A binder for this site on the pyridoxamine 5'-phosphate oxidase N-terminal domain-containing protein of a Chloroflexota bacterium faces a mixed chemical problem. Aliphatic and aromatic side chains, which favor burial, lie beside charged groups that need water or a polar partner. Every structure and outcome described here is a computational prediction, not a measurement.

The target sequence is: MRRDLTPDDIADLLHAPKCSTLATYRRDGMVLLSPVWHEWREGTFWVHVGRNDVKGQHVRSDPRVSLVLYDDTPPYCGIEMRGRATLIIEGEREAVRRIAIRYLGEKVGNAYVDGFNWEGMLLRIDAERTRIWDFRDEYTGLGG

The starting design, a 63-residue helical minibinder, is: SEDDDLSIKAINEILQLMKDSDDPEEIKKEQDKILKRLKKEGNEKVYKKVLKVFPILYFSLND

Folding the sequences together gives this model.
Amino acid sequence: MRRDLTPDDIADLLHAPKCSTLATYRRDGMVLLSPVWHEWREGTFWVHVGRNDVKGQHVRSDPRVSLVLYDDTPPYCGIEMRGRATLIIEGEREAVRRIAIRYLGEKVGNAYVDGFNWEGMLLRIDAERTRIWDFRDEYTGLGG
Amino acid sequence: SEDDDLSIKAINEILQLMKDSDDPEEIKKEQDKILKRLKKEGNEKVYKKVLKVFPILYFSLND
């Protein structure tokens, strides 16, 4: 496993329409794991959370989060980010539209957002530690 | 495309179901009927696209 990887080495994964898993902490200290749609932007992960979403409630009381995104078929690659979440209201409707379009395509994604009657927030991860793995070594040997 | 129109129709059915019901178990049951119909119809692209929304919508219902 290489230790000199950067997000650029897995840009295809970061922008793929794959679910990631977000960890937040309950009041009792137990972890909640949630599948989420994400956006990789400004060097970090952004996740849309609904108005009454329990993940948002957790972050308000304990902002520690972790997120993992990975390819579950060989050869494996992925990223884990640990950090603190900031909840942001500004721009959330534009961001949820970009996210839905990336996961569903432009026409279906716009229809999904237009039919969605919940308002929400963005969860931005302010990273404290990041781990990247990439076992697709043939791509680095191809001059890339 | 025609697949996009079919996908939109199915997603709108799911979203309308969530607007019409407060019962998570009823929503899940009716969503399962929609998925079974789509699978039986055999349009793999539509089925897979509609499946993408299910984890997001399912976990938004709170347990």

Its first and third helices face the target. Each candidate is made from, and compared with, the best design so far, called the working design. Mutated residues always belong to the binder, and the partners they touch to the target.

The first candidate combines Ile8Trp, Leu15Val and Phe59Val. Ile8 lies against the target's helical Lys107, Val108 and Ala111, Leu15 against Gly115, and Phe59 against Pro35 in a strand. The predicted effect is strongly negative, and no reliable binding arrangement emerges. Tryptophan may crowd the helix contact, though either valine could also be responsible.

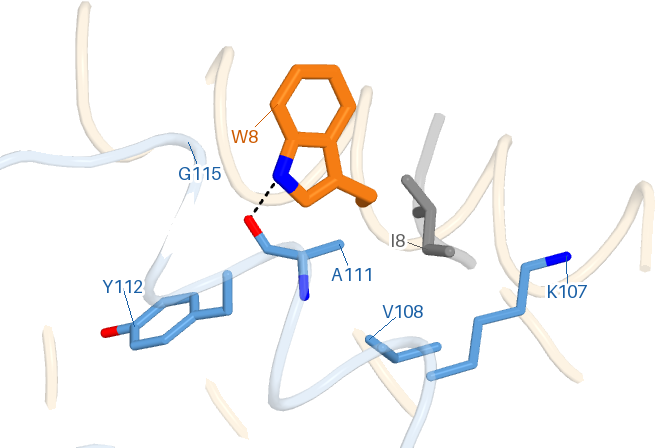
Ile8Trp near Lys107, Val108 and Ala111, with the old side chain gray, the new one orange and target residues blue. Dashes in these pictures mark polar contacts in a single prediction; the text follows the consensus of the predictions, so the two can differ.

In the next candidate, Ser7Tyr, Lys19Ser and Leu57Met replace a serine touching Val108 and residues that graze Gly115 and Tyr112, respectively. It is predicted to bind more weakly. Its placement is uncertain; tyrosine may be too bulky beside Val108.

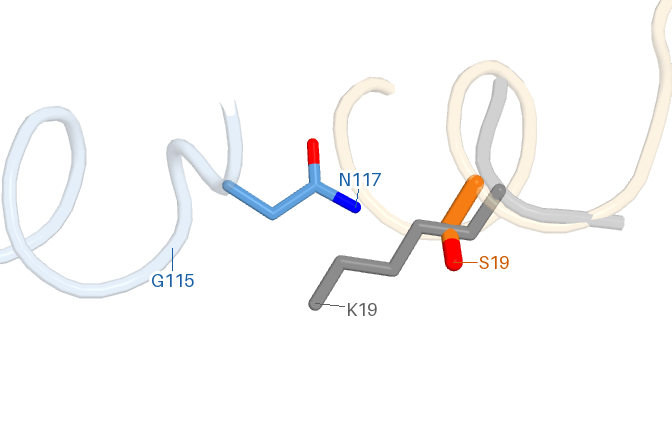
Lys19Ser near Gly115 and Asn117, overlaid on the earlier design's pose.

Ile8Met is paired with Lys49Gln, which replaces a third-helix lysine that hydrogen-bonds to the Leu104 backbone and rests against Leu104 and Val108. The pair is predicted to impair binding. No dependable interface forms, perhaps because flexible methionine fits less snugly than branched isoleucine.

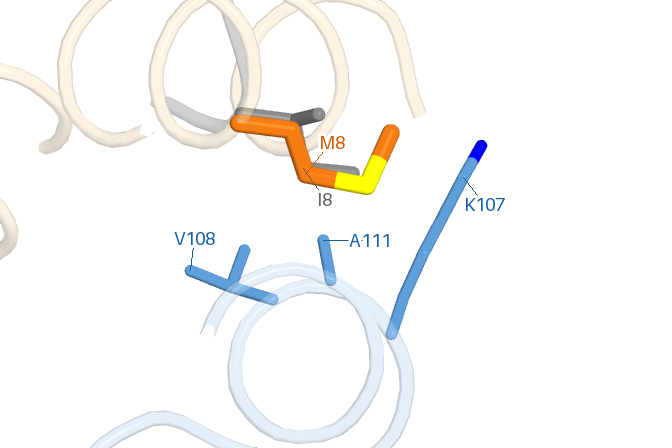
Ile8Met beside Lys107, Val108 and Ala111.

Leu15Met and Val53Asp alter the Gly115 contact and a valine nestled among Trp37, Leu104 and Tyr112. This combination is predicted to be very harmful. The binder finds no clear position, plausibly because burying a carboxylate among hydrophobic groups is costly.

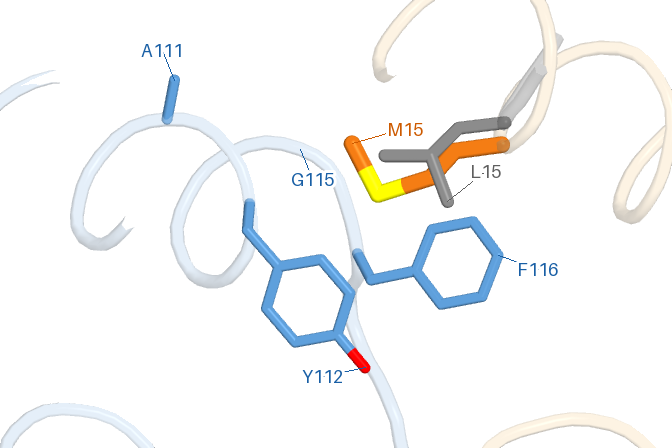
Leu15Met near Ala111, Tyr112, Gly115 and Phe116.

Asn12Ile changes a residue brushing Ala111, while Lys49Trp replaces the lysine at Leu104 and Val108. The candidate is predicted to bind much more weakly. Its contacts cannot be trusted, but a rigid indole may not fit where a slender chain lay.

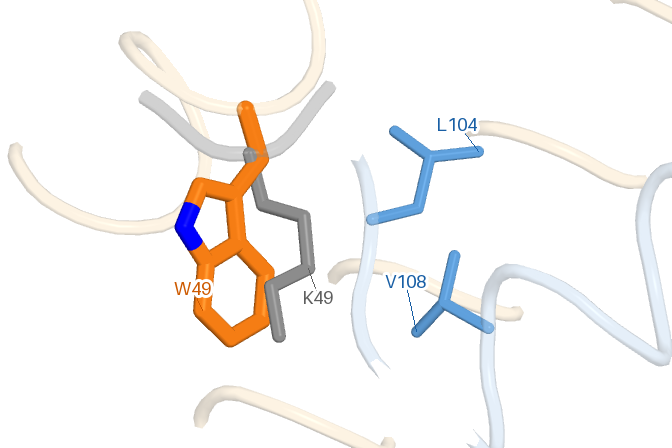
Lys49Trp beside Leu104 and Val108.

Asp4Ile, Asp5Gln and Leu15Met all fall in the first helix, where Asp4 touches Val108, Asp5 forms a salt bridge with Lys107, and Leu15 meets Gly115. A large negative effect is predicted, with no settled pose. Removing two acidic groups near a target lysine probably reduces attraction.

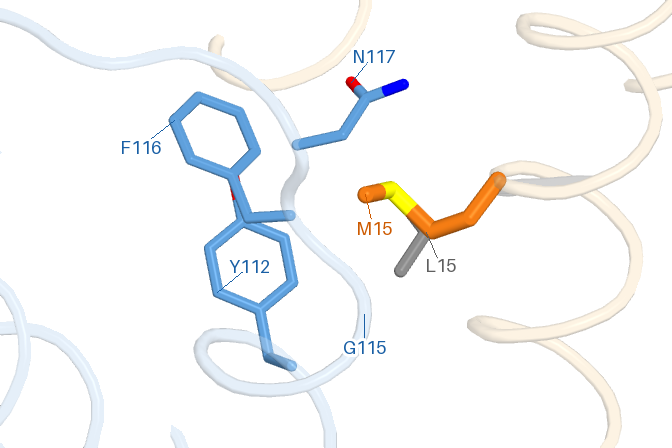
Leu15Met near Tyr112, Gly115 and Phe116, overlaid on the earlier design's pose.

Leu15Tyr enlarges the residue over Gly115, and Lys49Glu reverses the charge beside Leu104. Together they are predicted to impair binding severely. The interface is unresolved. Glycine allows a close approach that tyrosine might obstruct, and glutamate cannot donate a hydrogen bond to a backbone carbonyl.

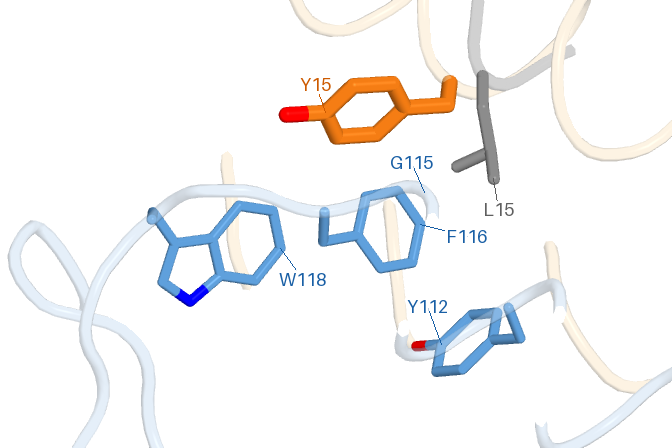
Leu15Tyr near Tyr112, Gly115, Phe116 and Trp118.

Asp5Gln and Lys19Met neutralize the partner of Lys107 and a lysine just within reach of Gly115. Much weaker binding is predicted, without a credible complex. Both candidates carrying Asp5Gln fare badly, which suggests, without proving, that the salt bridge matters.

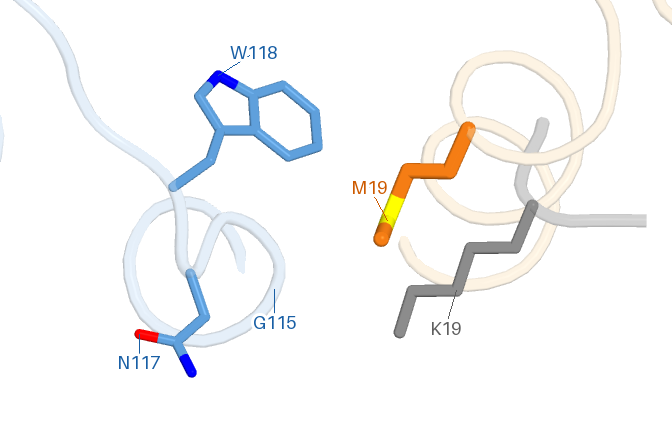
Lys19Met near Gly115, Asn117 and Trp118.

Ile11Ala shortens a residue lightly touching Val108 and Tyr112. Its companion, Lys52Leu, replaces a lysine that hydrogen-bonds to the Tyr103 backbone and leans on Leu104. The predicted effect is markedly negative, and the docking is ill-defined. Leucine cannot make that bond, while alanine may leave a cavity.

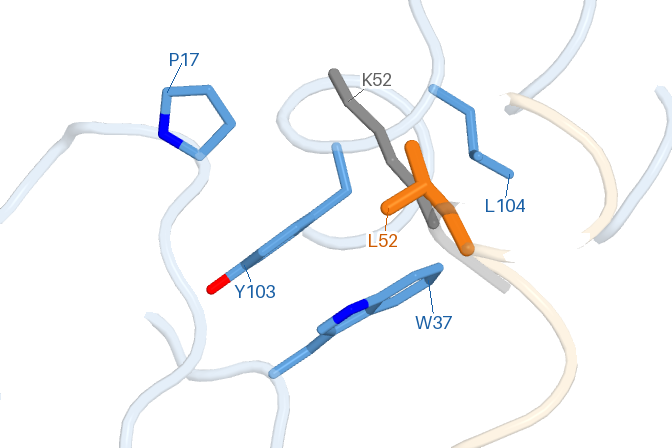
Lys52Leu near Trp37, Tyr103 and Leu104.

Lys52Glu changes the same lysine, together with Leu57Tyr at the fringe of Tyr112. These mutations are predicted to be harmful. No trustworthy geometry results, although a carboxylate would be a poor partner for the Tyr103 carbonyl.

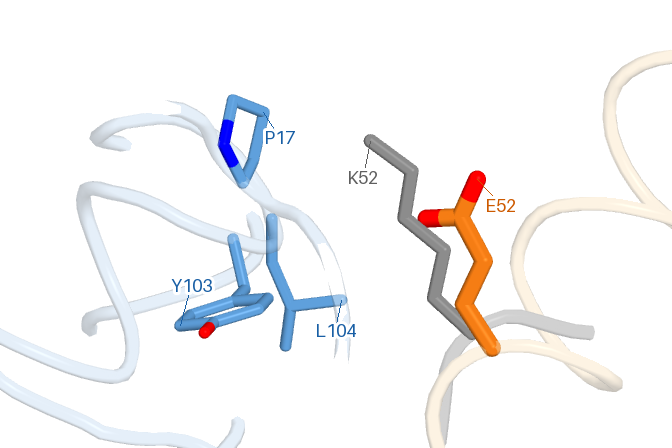
Lys52Glu near Pro17, Tyr103 and Leu104.

Asp4Gly and Asn12Lys act on the contact with Val108 and the glancing one with Ala111. Binding is predicted to be far weaker, and the binder's position is indeterminate. Glycine may loosen the helix, and both mutations make it more positive near the target's Lys107.

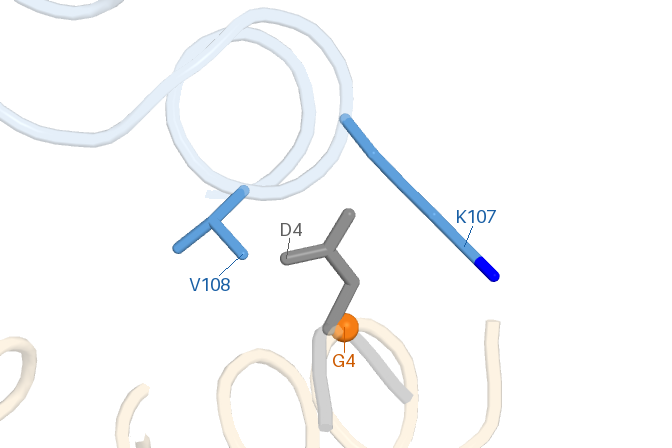
Asp4Gly beside Lys107 and Val108.

Ser7Ala and Phe59Ser change the residues touching Val108 and Pro35. The predicted effect is strongly positive, and this candidate becomes the working design. Ala7 has no persistent partner, Ser59 still meets Pro35, and the binder's Lys49 loses its packing against Leu104. Alanine may stabilize the first helix, or serine may let the third settle closer to the strand; their contributions cannot be separated.

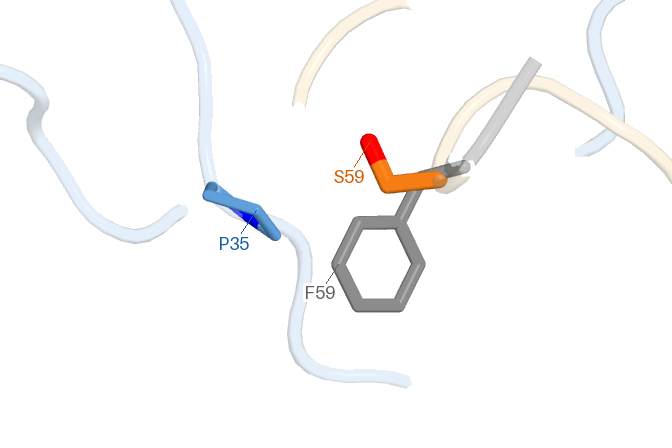
Phe59Ser beside Pro35.

Ile8Val trims the contact with Lys107, Val108 and Ala111. It comes with Met18Leu and Leu57Asp, at residues that now touch Phe116, and Tyr112 and Trp118, respectively. The set is predicted to be highly harmful, yielding no convincing pose. Aspartate against aromatic rings is a likely liability.

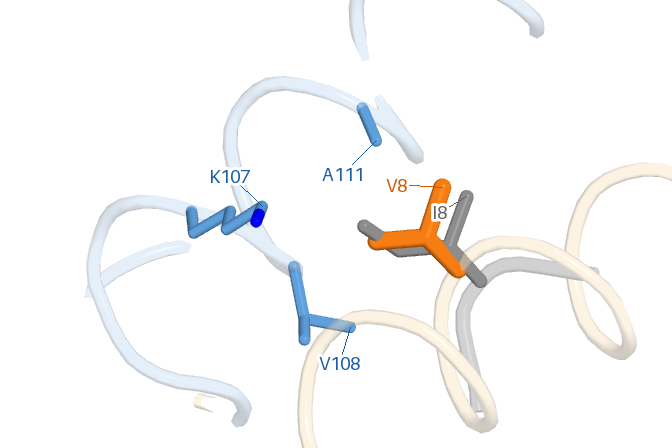
Ile8Val beside Lys107, Val108 and Ala111.

Asp32Arg and Lys33Ala lie in the second helix, where neither original residue steadily touches the target. They are predicted to improve binding and are carried forward. The new residues make no lasting contact either, so the interface does not explain the gain; an effect on the binder's own fold is possible.

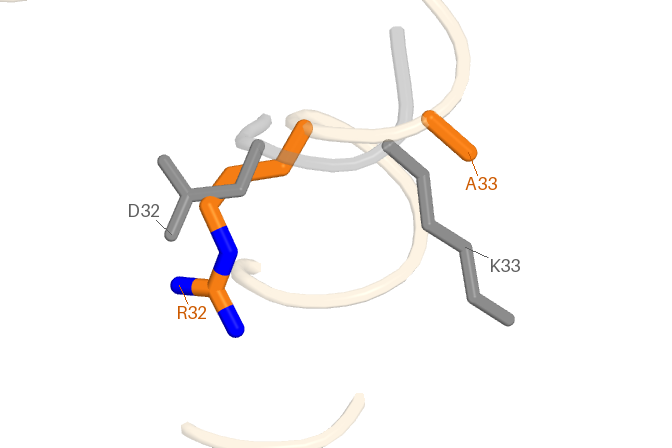
Asp32Arg and Lys33Ala, with no target residue close enough to draw.

Met18Arg and Ser59Thr modify the contacts with Phe116 and Pro35. This candidate is predicted to bind far more weakly. Arg18 lies against Trp118 and Thr59 keeps Pro35, but the binder's Lys19 loses Phe116, Leu57 loses Trp118, and Lys49 loses its hydrogen bond to Leu104. The added charge or threonine's extra methyl may displace the helices.

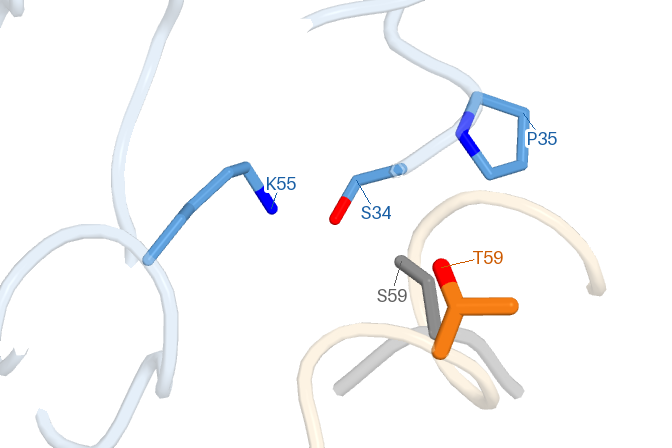
Ser59Thr near Ser34, Pro35 and Lys55.

Lys39Arg, Lys49Thr and Pro55Leu replace, in order, a residue without steady target contact, the lysine engaging Leu104 and Val108, and a third-helix proline against Pro35. The combination is predicted to be helpful and becomes the working design. Arg39 stays off the interface, Thr49 retains only Val108, and Leu55 keeps Pro35. The binder's Ser60 gains a backbone-to-backbone hydrogen bond with the target's Val54, while its Ile11 releases Tyr112 and its Met18 and Lys19 release Phe116. Replacing proline may regularize the helix, and the lysine's bond to Leu104 appears dispensable here.

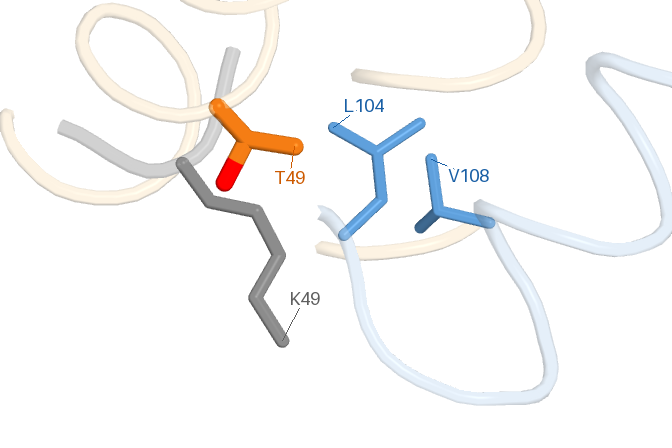
Lys49Thr beside Leu104 and Val108.

Lys19Tyr and Asp22Gly replace a lysine now hydrogen-bonded to the Gly115 backbone and a loop aspartate salt-bridged to Arg51. The predicted effect is negative. Tyr19 rests on Asn117 and Trp118, and the binder's Leu57 gains Tyr112, but Gly22 has no steady partner and Ser59 loses a hydrogen bond to the target's Lys55. The added packing apparently does not repay the lost polar interactions.

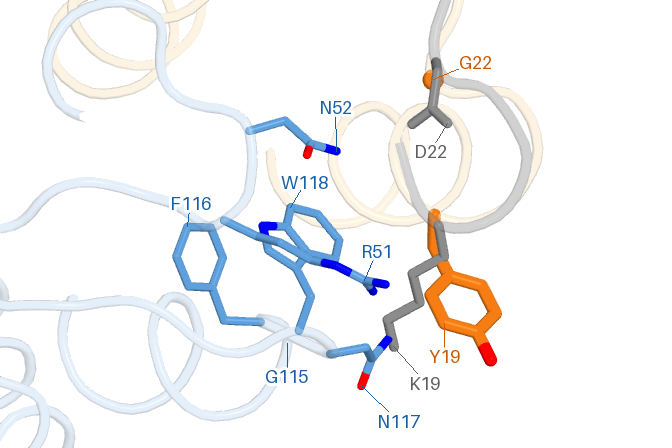
Lys19Tyr and Asp22Gly near Arg51, Gly115, Asn117 and Trp118.

Ile8Asp, Leu15Thr and Lys52Tyr alter the isoleucine on Lys107, Val108 and Ala111, the leucine now spanning Tyr112, Gly115 and Trp118, and the lysine bonded to Tyr103. They are predicted to impair binding greatly. Asp8 keeps only Val108 and Ala111, Thr15 touches only Phe116, and Tyr52 trades its hydrogen bond for packing against Cys19, Trp37 and Tyr103. Although the binder's Met18 and Leu57 gain aromatic neighbors, making two hydrophobic anchors polar probably costs more.

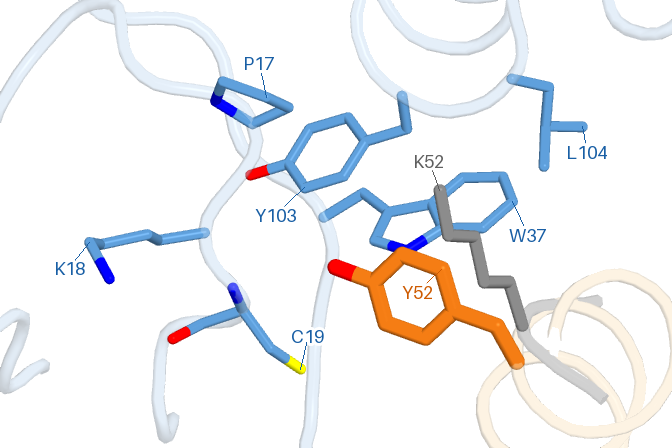
Lys52Tyr near Cys19, Trp37, Tyr103 and Leu104.

The best design overall carries Ser7Ala, Asp32Arg, Lys33Ala, Lys39Arg, Lys49Thr, Pro55Leu and Phe59Ser. It has a confidently modelled interface and is predicted to bind much more tightly than the starting design.

Its sequence is: SEDDDLAIKAINEILQLMKDSDDPEEIKKEQRAILKRLRKEGNEKVYKTVLKVFLILYSSLND

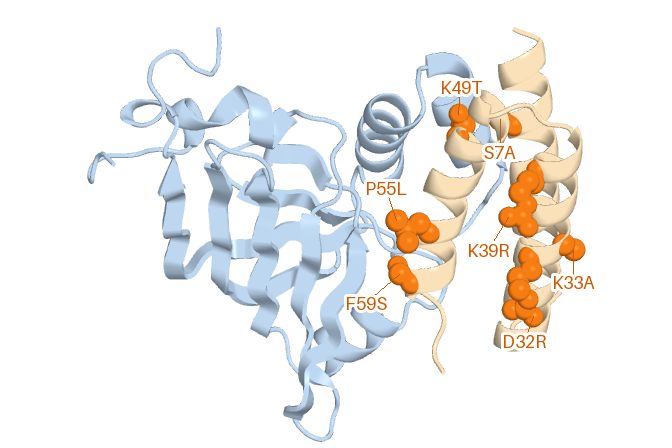
The final complex, with the target pale blue, the binder pale orange and side chains that differ from the start as orange spheres.

The predictions favor a binder with an aliphatic center to its interface: Ile8 against the target's Val108 and Ala111, Leu15 against Tyr112, Gly115 and Trp118, Val53 against Leu104 and Tyr112, and Ile56 against Val36 and Trp37. Around it they favor specific polar partners, with the binder's Asp5 and Asp22 pairing with Lys107 and Arg51, and its Lys19 and Lys52 bonding to the backbone at Gly115 and Tyr103. Near the target's Pro35, the preferred combination is leucine at binder position 55 and a small serine at 59, which also bonds to the target's Lys55.

The predictions disfavor acidic residues at binder positions 8, 53 and 57, aromatic replacements at 8, 15 and 49, and loss of the flanking salt bridges. Because every candidate combines mutations, these preferences are inferences about groups of changes rather than established effects of single residues.